The target is a carrier domain-containing protein from Pseudomonadota.

Target sequence: MEPKQLVDALIAIIGQIQTDSELECPPLTGATKPVGAVPEFDSKVWPVATTILATEINVPIPDDVNIFIDETTKAPRSIEEIAVFVCELQKKQGEKQAAA

Starting nanobody, numbered sequentially along the chain: EVQLLESGGGEVQPGGSLRLSCAASGFAFSEQRMSWYRQAPGKQREWVSVIRPDGTTRYAESVKGRFTISRDNAKNTLYLQMSSLRAEDTAVYYCTSLQYSRSRGNSLTLYWGQGTLVTVKP

All structures and outcomes here come from comparing computed models, and none is measured.

The first variant makes two replacements in the binder's CDR2, Arg52Lys and Pro53Leu, and the predicted verdict is a loss. Neither it nor the starting nanobody can be placed reliably on the target, so there are no contacts to explain the difference. The starting design remains the parent, the best design so far, from which the next variant is made.

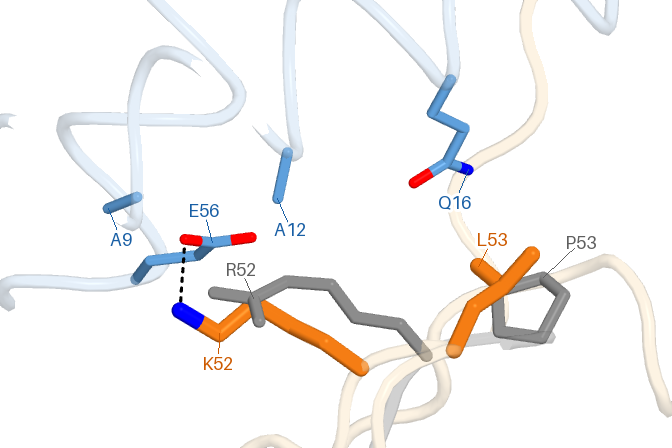
Arg52Lys and Pro53Leu with target Ala9, Ala12, Gln16 and Glu56, old side chains in gray, new ones in orange and target residues in blue. Dashes in these pictures mark polar contacts in a single prediction; only those that persist from model to model count as bonds in the text.

Gln32Lys, Pro53Leu, Tyr100Phe and Asn106Tyr together are likely an improvement. A defined pose appears, in which Lys32 of CDR1 forms a salt bridge with target Asp20 and Leu53 lies against target Gln16. In CDR3, Phe100 covers target Ile17 and Val48, while Tyr106 rests on target Lys44 and Val45. Aromatic rings suit these aliphatic side chains, and removing the hydroxyl at 100 may make that ring easier to bury, although no single replacement can take the credit. All four carry forward.

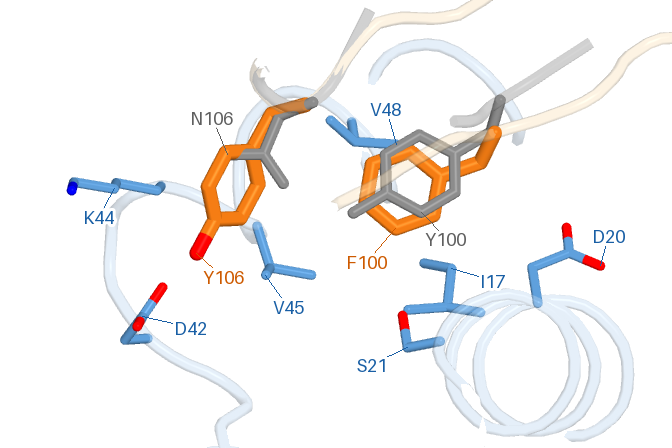
Tyr100Phe and Asn106Tyr with target Ile17, Lys44, Val45 and Val48.

The combination of Arg52Lys, Asp54Ile and Thr57Leu is predicted to favor binding. The pose shifts: where Arg52 lay on target Ala9 and Ala12 and paired with Glu56, Lys52 hydrogen-bonds to that glutamate's backbone. Asp54 only grazed target Ala12, whereas Ile54 sits against target Asp8 and Ala9, probably a better place for a neutral side chain than for a second carboxylate. Leu57 makes no lasting contact.

In the new pose Lys32 reaches target Gln16, and Leu53 meets target Ile13 while its backbone bonds to target Glu56. Binder Arg33 lets go of target Gln16, and binder Arg58 of target Met1 and Glu56. This variant becomes the parent. It contains both replacements from the first variant, which suggests that their value depends on the surrounding sequence.

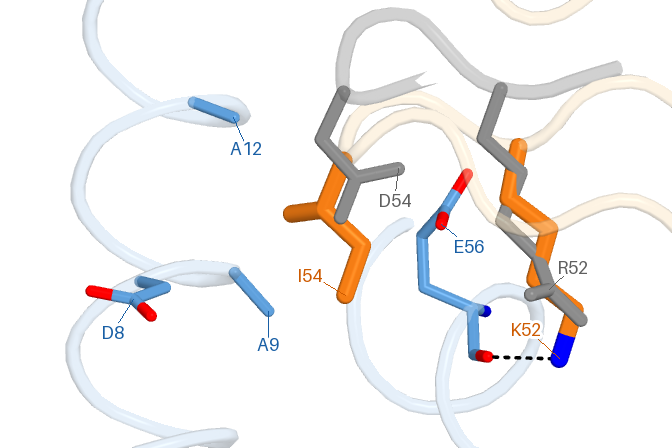
Arg52Lys and Asp54Ile with target Asp8, Ala9, Ala12 and Glu56, the old binder superposed on the new pose.

With Lys32Val and Arg102Tyr, predicted binding goes down sharply. The model no longer settles on a pose. Valine cannot reproduce the salt bridge from Lys32 to target Asp20, and tyrosine displaces an arginine that touched target Ser21, Leu23 and Glu40. Removing two positive charges beside acidic residues is a plausible cause.

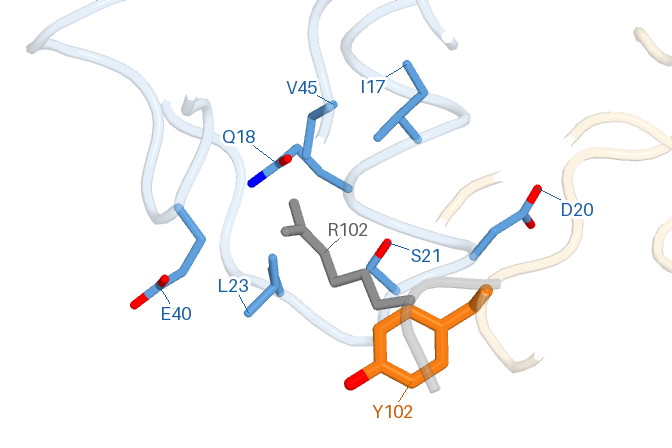
Arg102Tyr with target Ser21, Leu23 and Glu40.

For Ile54Glu with Phe100Asn, the computed verdict is a large loss. Again the binder's placement becomes uncertain. In the parent's pose, Glu54 would bring a negative charge next to target Asp8, and the small, polar Asn100 would cover target Ile17 and Val48 poorly. Either could be responsible.

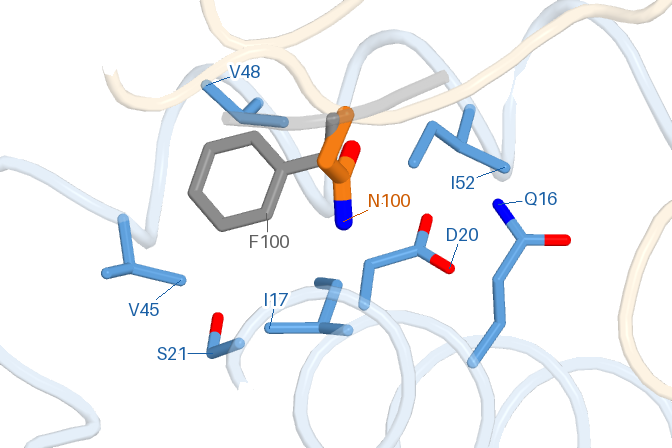
Phe100Asn with target Ile17, Asp20 and Val48, the variant superposed on the parent's pose.

Thr56Ile, Arg58Glu, Arg102Lys and Leu110Asn are likely an improvement as a set. Arg102 hydrogen-bonded to target Ser21 and the backbone of target Glu40; Lys102 stays against the serine and forms a salt bridge with the glutamate's side chain. Binder Ile56 and Glu58 just brush target Gln5 and Asn58, respectively, and Asn110 has no steady partner. The backbone of Phe100 gives up a hydrogen bond to target Asp20. The new charge pair is the most obvious explanation, though it is not tested alone. This is the new parent.

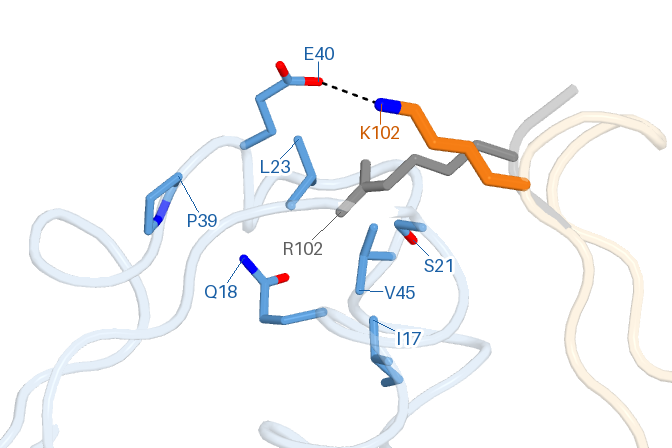
Arg102Lys with target Ser21, Leu23 and Glu40.

Arg33Leu, Ile54Tyr and Phe100His together are predicted to be strongly unfavorable. No dependable pose remains. In the parent, Arg33 lies on target Thr55 and pairs with target Glu56, a salt bridge leucine cannot make. Tyrosine may also be too bulky against target Gln5, Asp8 and Ala9, and histidine too polar for the patch under Phe100.

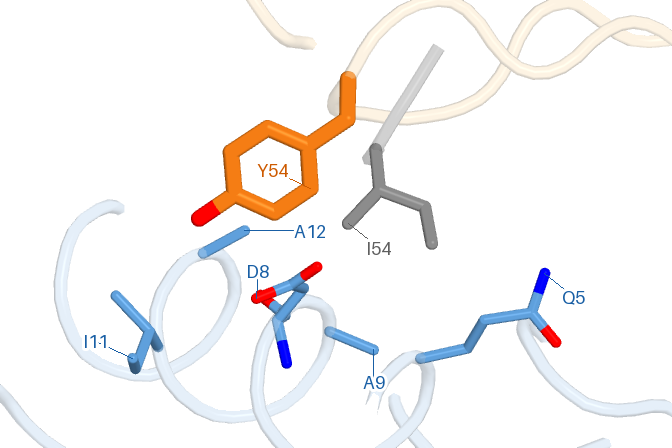
Ile54Tyr with target Gln5, Asp8 and Ala9, the variant superposed on the parent's pose.

With Ala28Thr, Lys32Gln, Lys102Arg and Tyr106Asn, modelled binding goes down. Gln32 hydrogen-bonds to target Gln16, and Arg102 to target Gln18, Ser21 and the Glu40 backbone, but the salt bridges to target Asp20 and Glu40 are gone. Asn106 only skims the surface that the tyrosine covered, and Thr28 hardly reaches target Thr19. The added hydrogen bonds apparently do not repay the lost charge pairs and aromatic packing.

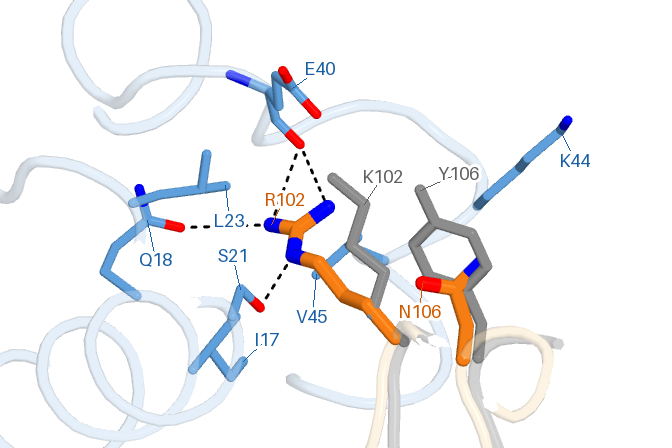
Lys102Arg and Tyr106Asn with target Gln18, Ser21, Glu40, Lys44 and Val45.

The predicted verdict on Ala28Tyr, Arg33His, Lys52His and Tyr106Asp is a large loss. Both histidines hydrogen-bond to target Glu56, but histidine is mostly uncharged, and the salt bridge from position 33 disappears. Asp106 loses the tyrosine's hold on target Lys44 and Val45. Tyr28 now meets target Thr19, and binder Ser101 and Lys102 add hydrogen bonds to target Asp20 and Ser21, yet these gains seem to matter much less than what is removed.

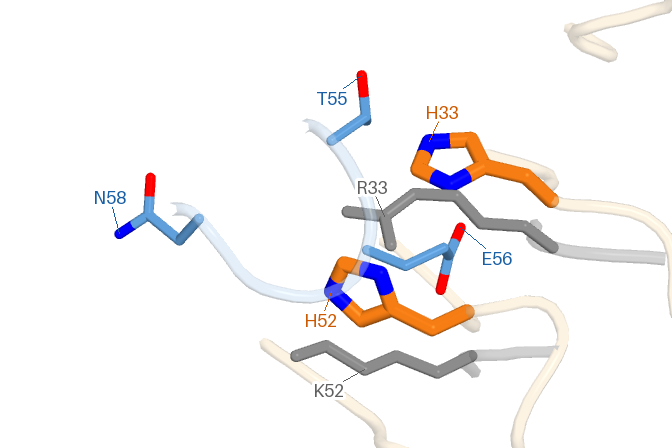
Lys52His and Arg33His with target Thr55, Glu56 and Asn58.

Ile54Thr with Gln99Ile is likely an improvement. Thr54 gives up the isoleucine's contact with target Gln5, stays against target Asp8 and Ala9, and bonds through its backbone to target Glu56. A smaller branched side chain may let the loop sit more snugly. Position 99 has no stable contact before or after, so any contribution from it is presumably indirect. Both replacements pass into the parent.

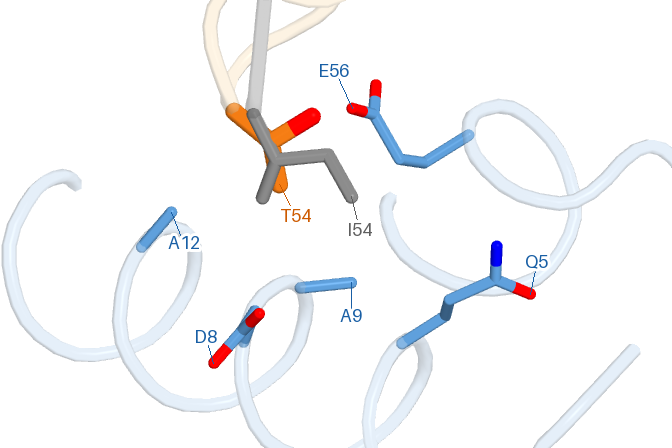
Ile54Thr with target Gln5, Asp8, Ala9 and Glu56.

Arg33Gln, Leu98Ile and Phe100Leu together are computed to be very unfavorable for binding. The pose becomes undefined. Glutamine lacks the charge that paired with target Glu56, isoleucine changes the shape presented to target Thr55, and leucine offers target Ile17 and Val48 less surface than a ring. These effects cannot be separated here.

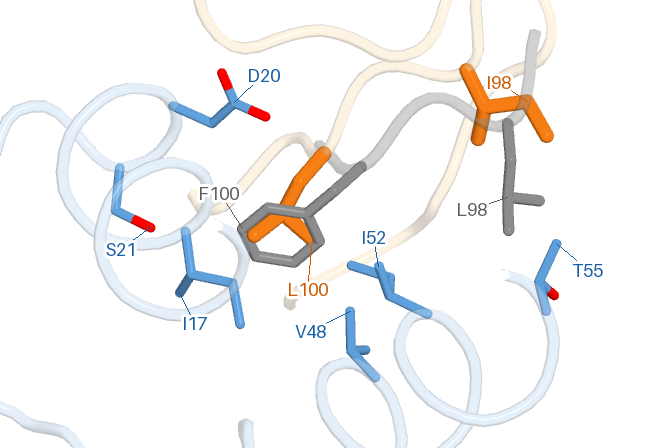
Phe100Leu and Leu98Ile with target Ile17, Val48, Ile52 and Thr55.

With Lys102Ile and Leu108Ile, expected binding drops. Ile102 still touches target Ser21 but cannot pair with target Glu40. Leu108 spanned target Val48, Thr51 and Ile52, whereas isoleucine, which branches closer to the backbone, misses the valine. Each replacement removes a contact, and both may contribute.

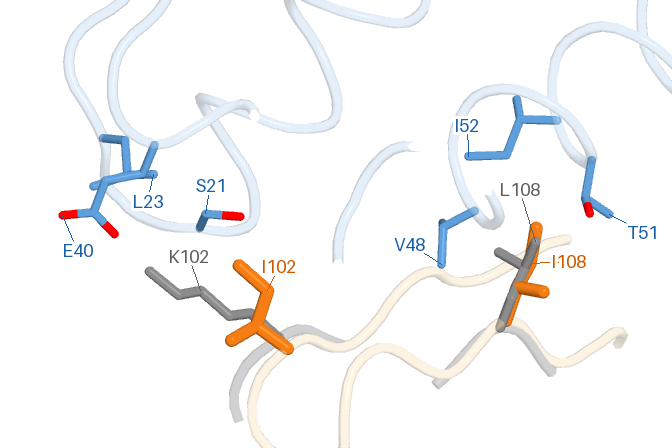
Leu108Ile and Lys102Ile with target Ser21, Glu40, Val48, Thr51 and Ile52.

For Leu98Gln with Phe100Trp, the modelled verdict is a loss. Trp100 keeps the packing against target Ile17 and Val48, extends to target Asp20, and hydrogen-bonds to target Ser21 and the Ile17 backbone. Gln98, however, only grazes target Ile52 and Thr55, where leucine sat against the threonine. The cost may lie at 98, or the larger ring may carry a penalty that its contacts do not reveal.

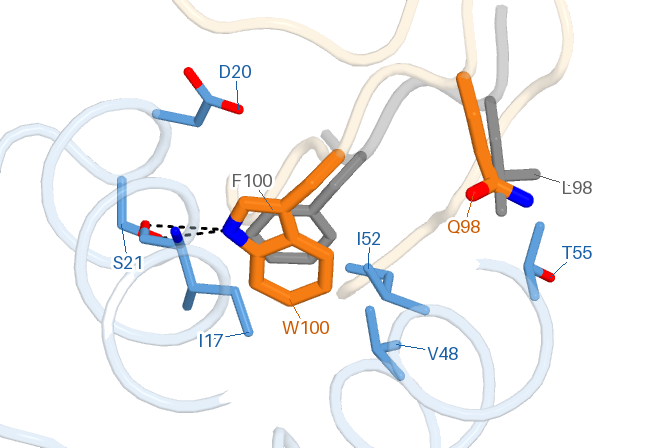
Phe100Trp and Leu98Gln with target Ile17, Ser21, Val48 and Thr55.

Lys32Leu, Arg33Lys, Leu53Trp and Leu98Trp are likely a major setback. The model finds no convincing placement. Leu32 cannot pair with target Asp20, Lys33 has less reach toward target Glu56 than arginine, and the tryptophans may crowd the sites by target Ile13 and Thr55 that leucines occupied.

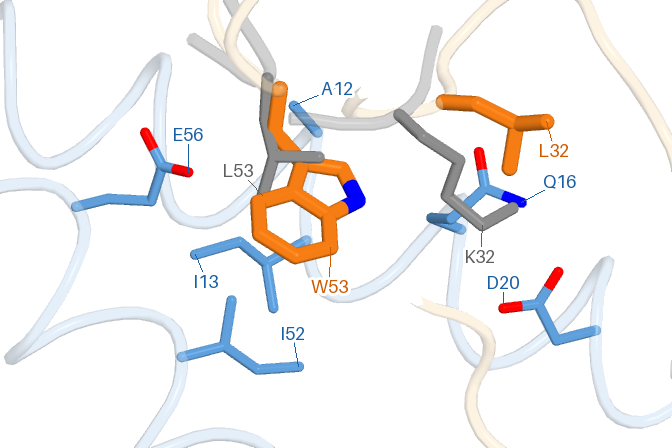
Leu53Trp and Lys32Leu with target Ile13, Gln16, Asp20 and Glu56.

Lys102Pro with Ser103Arg is predicted to be about neutral for binding. Pro102 remains against target Ser21 without the salt bridge to target Glu40, and binder Thr54 loses its backbone bond to target Glu56. Arg103, at a position that had no steady partner, pairs with target Glu22. One salt bridge may be compensating for another along this acidic edge. The parent is kept.

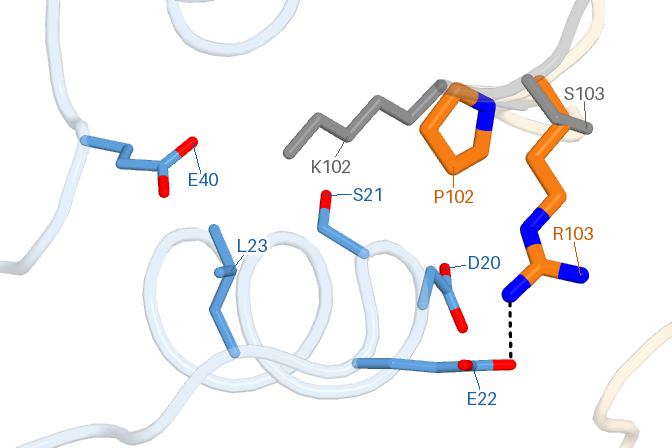
Lys102Pro and Ser103Arg with target Ser21, Glu22 and Glu40.

With Ala28Ser, Lys52Val, Leu53Val and Phe100Tyr, predicted binding falls steeply. The pose is no longer reliable. Ala28 was only marginally in contact, but Val52 cannot make the lysine's side-chain hydrogen bond, here to the target Glu56 backbone, and Val53 may fall short of target Ile13. Tyr100 also brings a hydroxyl back beside a hydrophobic patch.

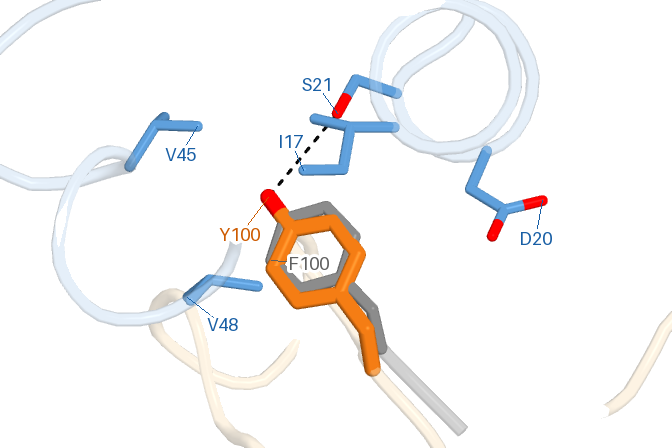
Phe100Tyr with target Ile17, Asp20, Ser21, Val45 and Val48.

The best design overall is the parent that arose from Ile54Thr and Gln99Ile. Relative to the start it carries Gln32Lys, Arg52Lys, Pro53Leu, Asp54Thr, Thr56Ile, Thr57Leu, Arg58Glu, Gln99Ile, Tyr100Phe, Arg102Lys, Asn106Tyr and Leu110Asn. Its interface is modelled with confidence, and it is predicted to bind far better than the starting nanobody.

Final sequence: EVQLLESGGGEVQPGGSLRLSCAASGFAFSEKRMSWYRQAPGKQREWVSVIKLTGILEYAESVKGRFTISRDNAKNTLYLQMSSLRAEDTAVYYCTSLIFSKSRGYSLTNYWGQGTLVTVKP

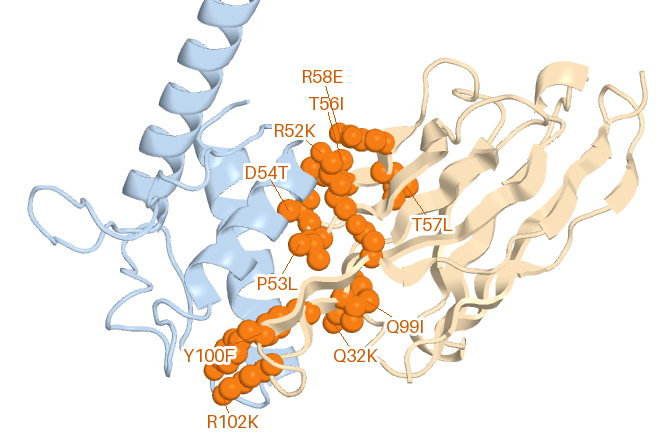
The whole final complex, with the target in pale blue, the binder in pale orange and side chains that differ from the start as orange spheres.

The predictions favor a binder that meets this target's acidic residues with positive charges: Lys32 for target Asp20, Arg33 for target Glu56, and Lys102 for target Glu40, although Arg103 pairing with target Glu22 may substitute for the last. In CDR2 they favor Lys52, Leu53 and a compact, uncharged residue such as Thr54, which all hydrogen-bond to target Glu56 while the loop covers target Asp8, Ala9 and Ile13. In CDR3 they favor hydrophobic packing on the helices, with Phe100 on target Ile17 and Val48, Tyr106 on target Lys44 and Val45, Leu98 on target Thr55, and Leu108 across target Val48, Thr51 and Ile52.

They disfavor removing the charge at binder position 32, replacing Arg33 or Phe100, putting an acidic or aromatic residue at 54, reshaping the leucines at 53, 98 and 108, and making 106 small and polar. Every variant changes several residues at once, so these preferences are inferences, best supported where the pattern repeats, at binder positions 32, 33, 98, 100 and 106.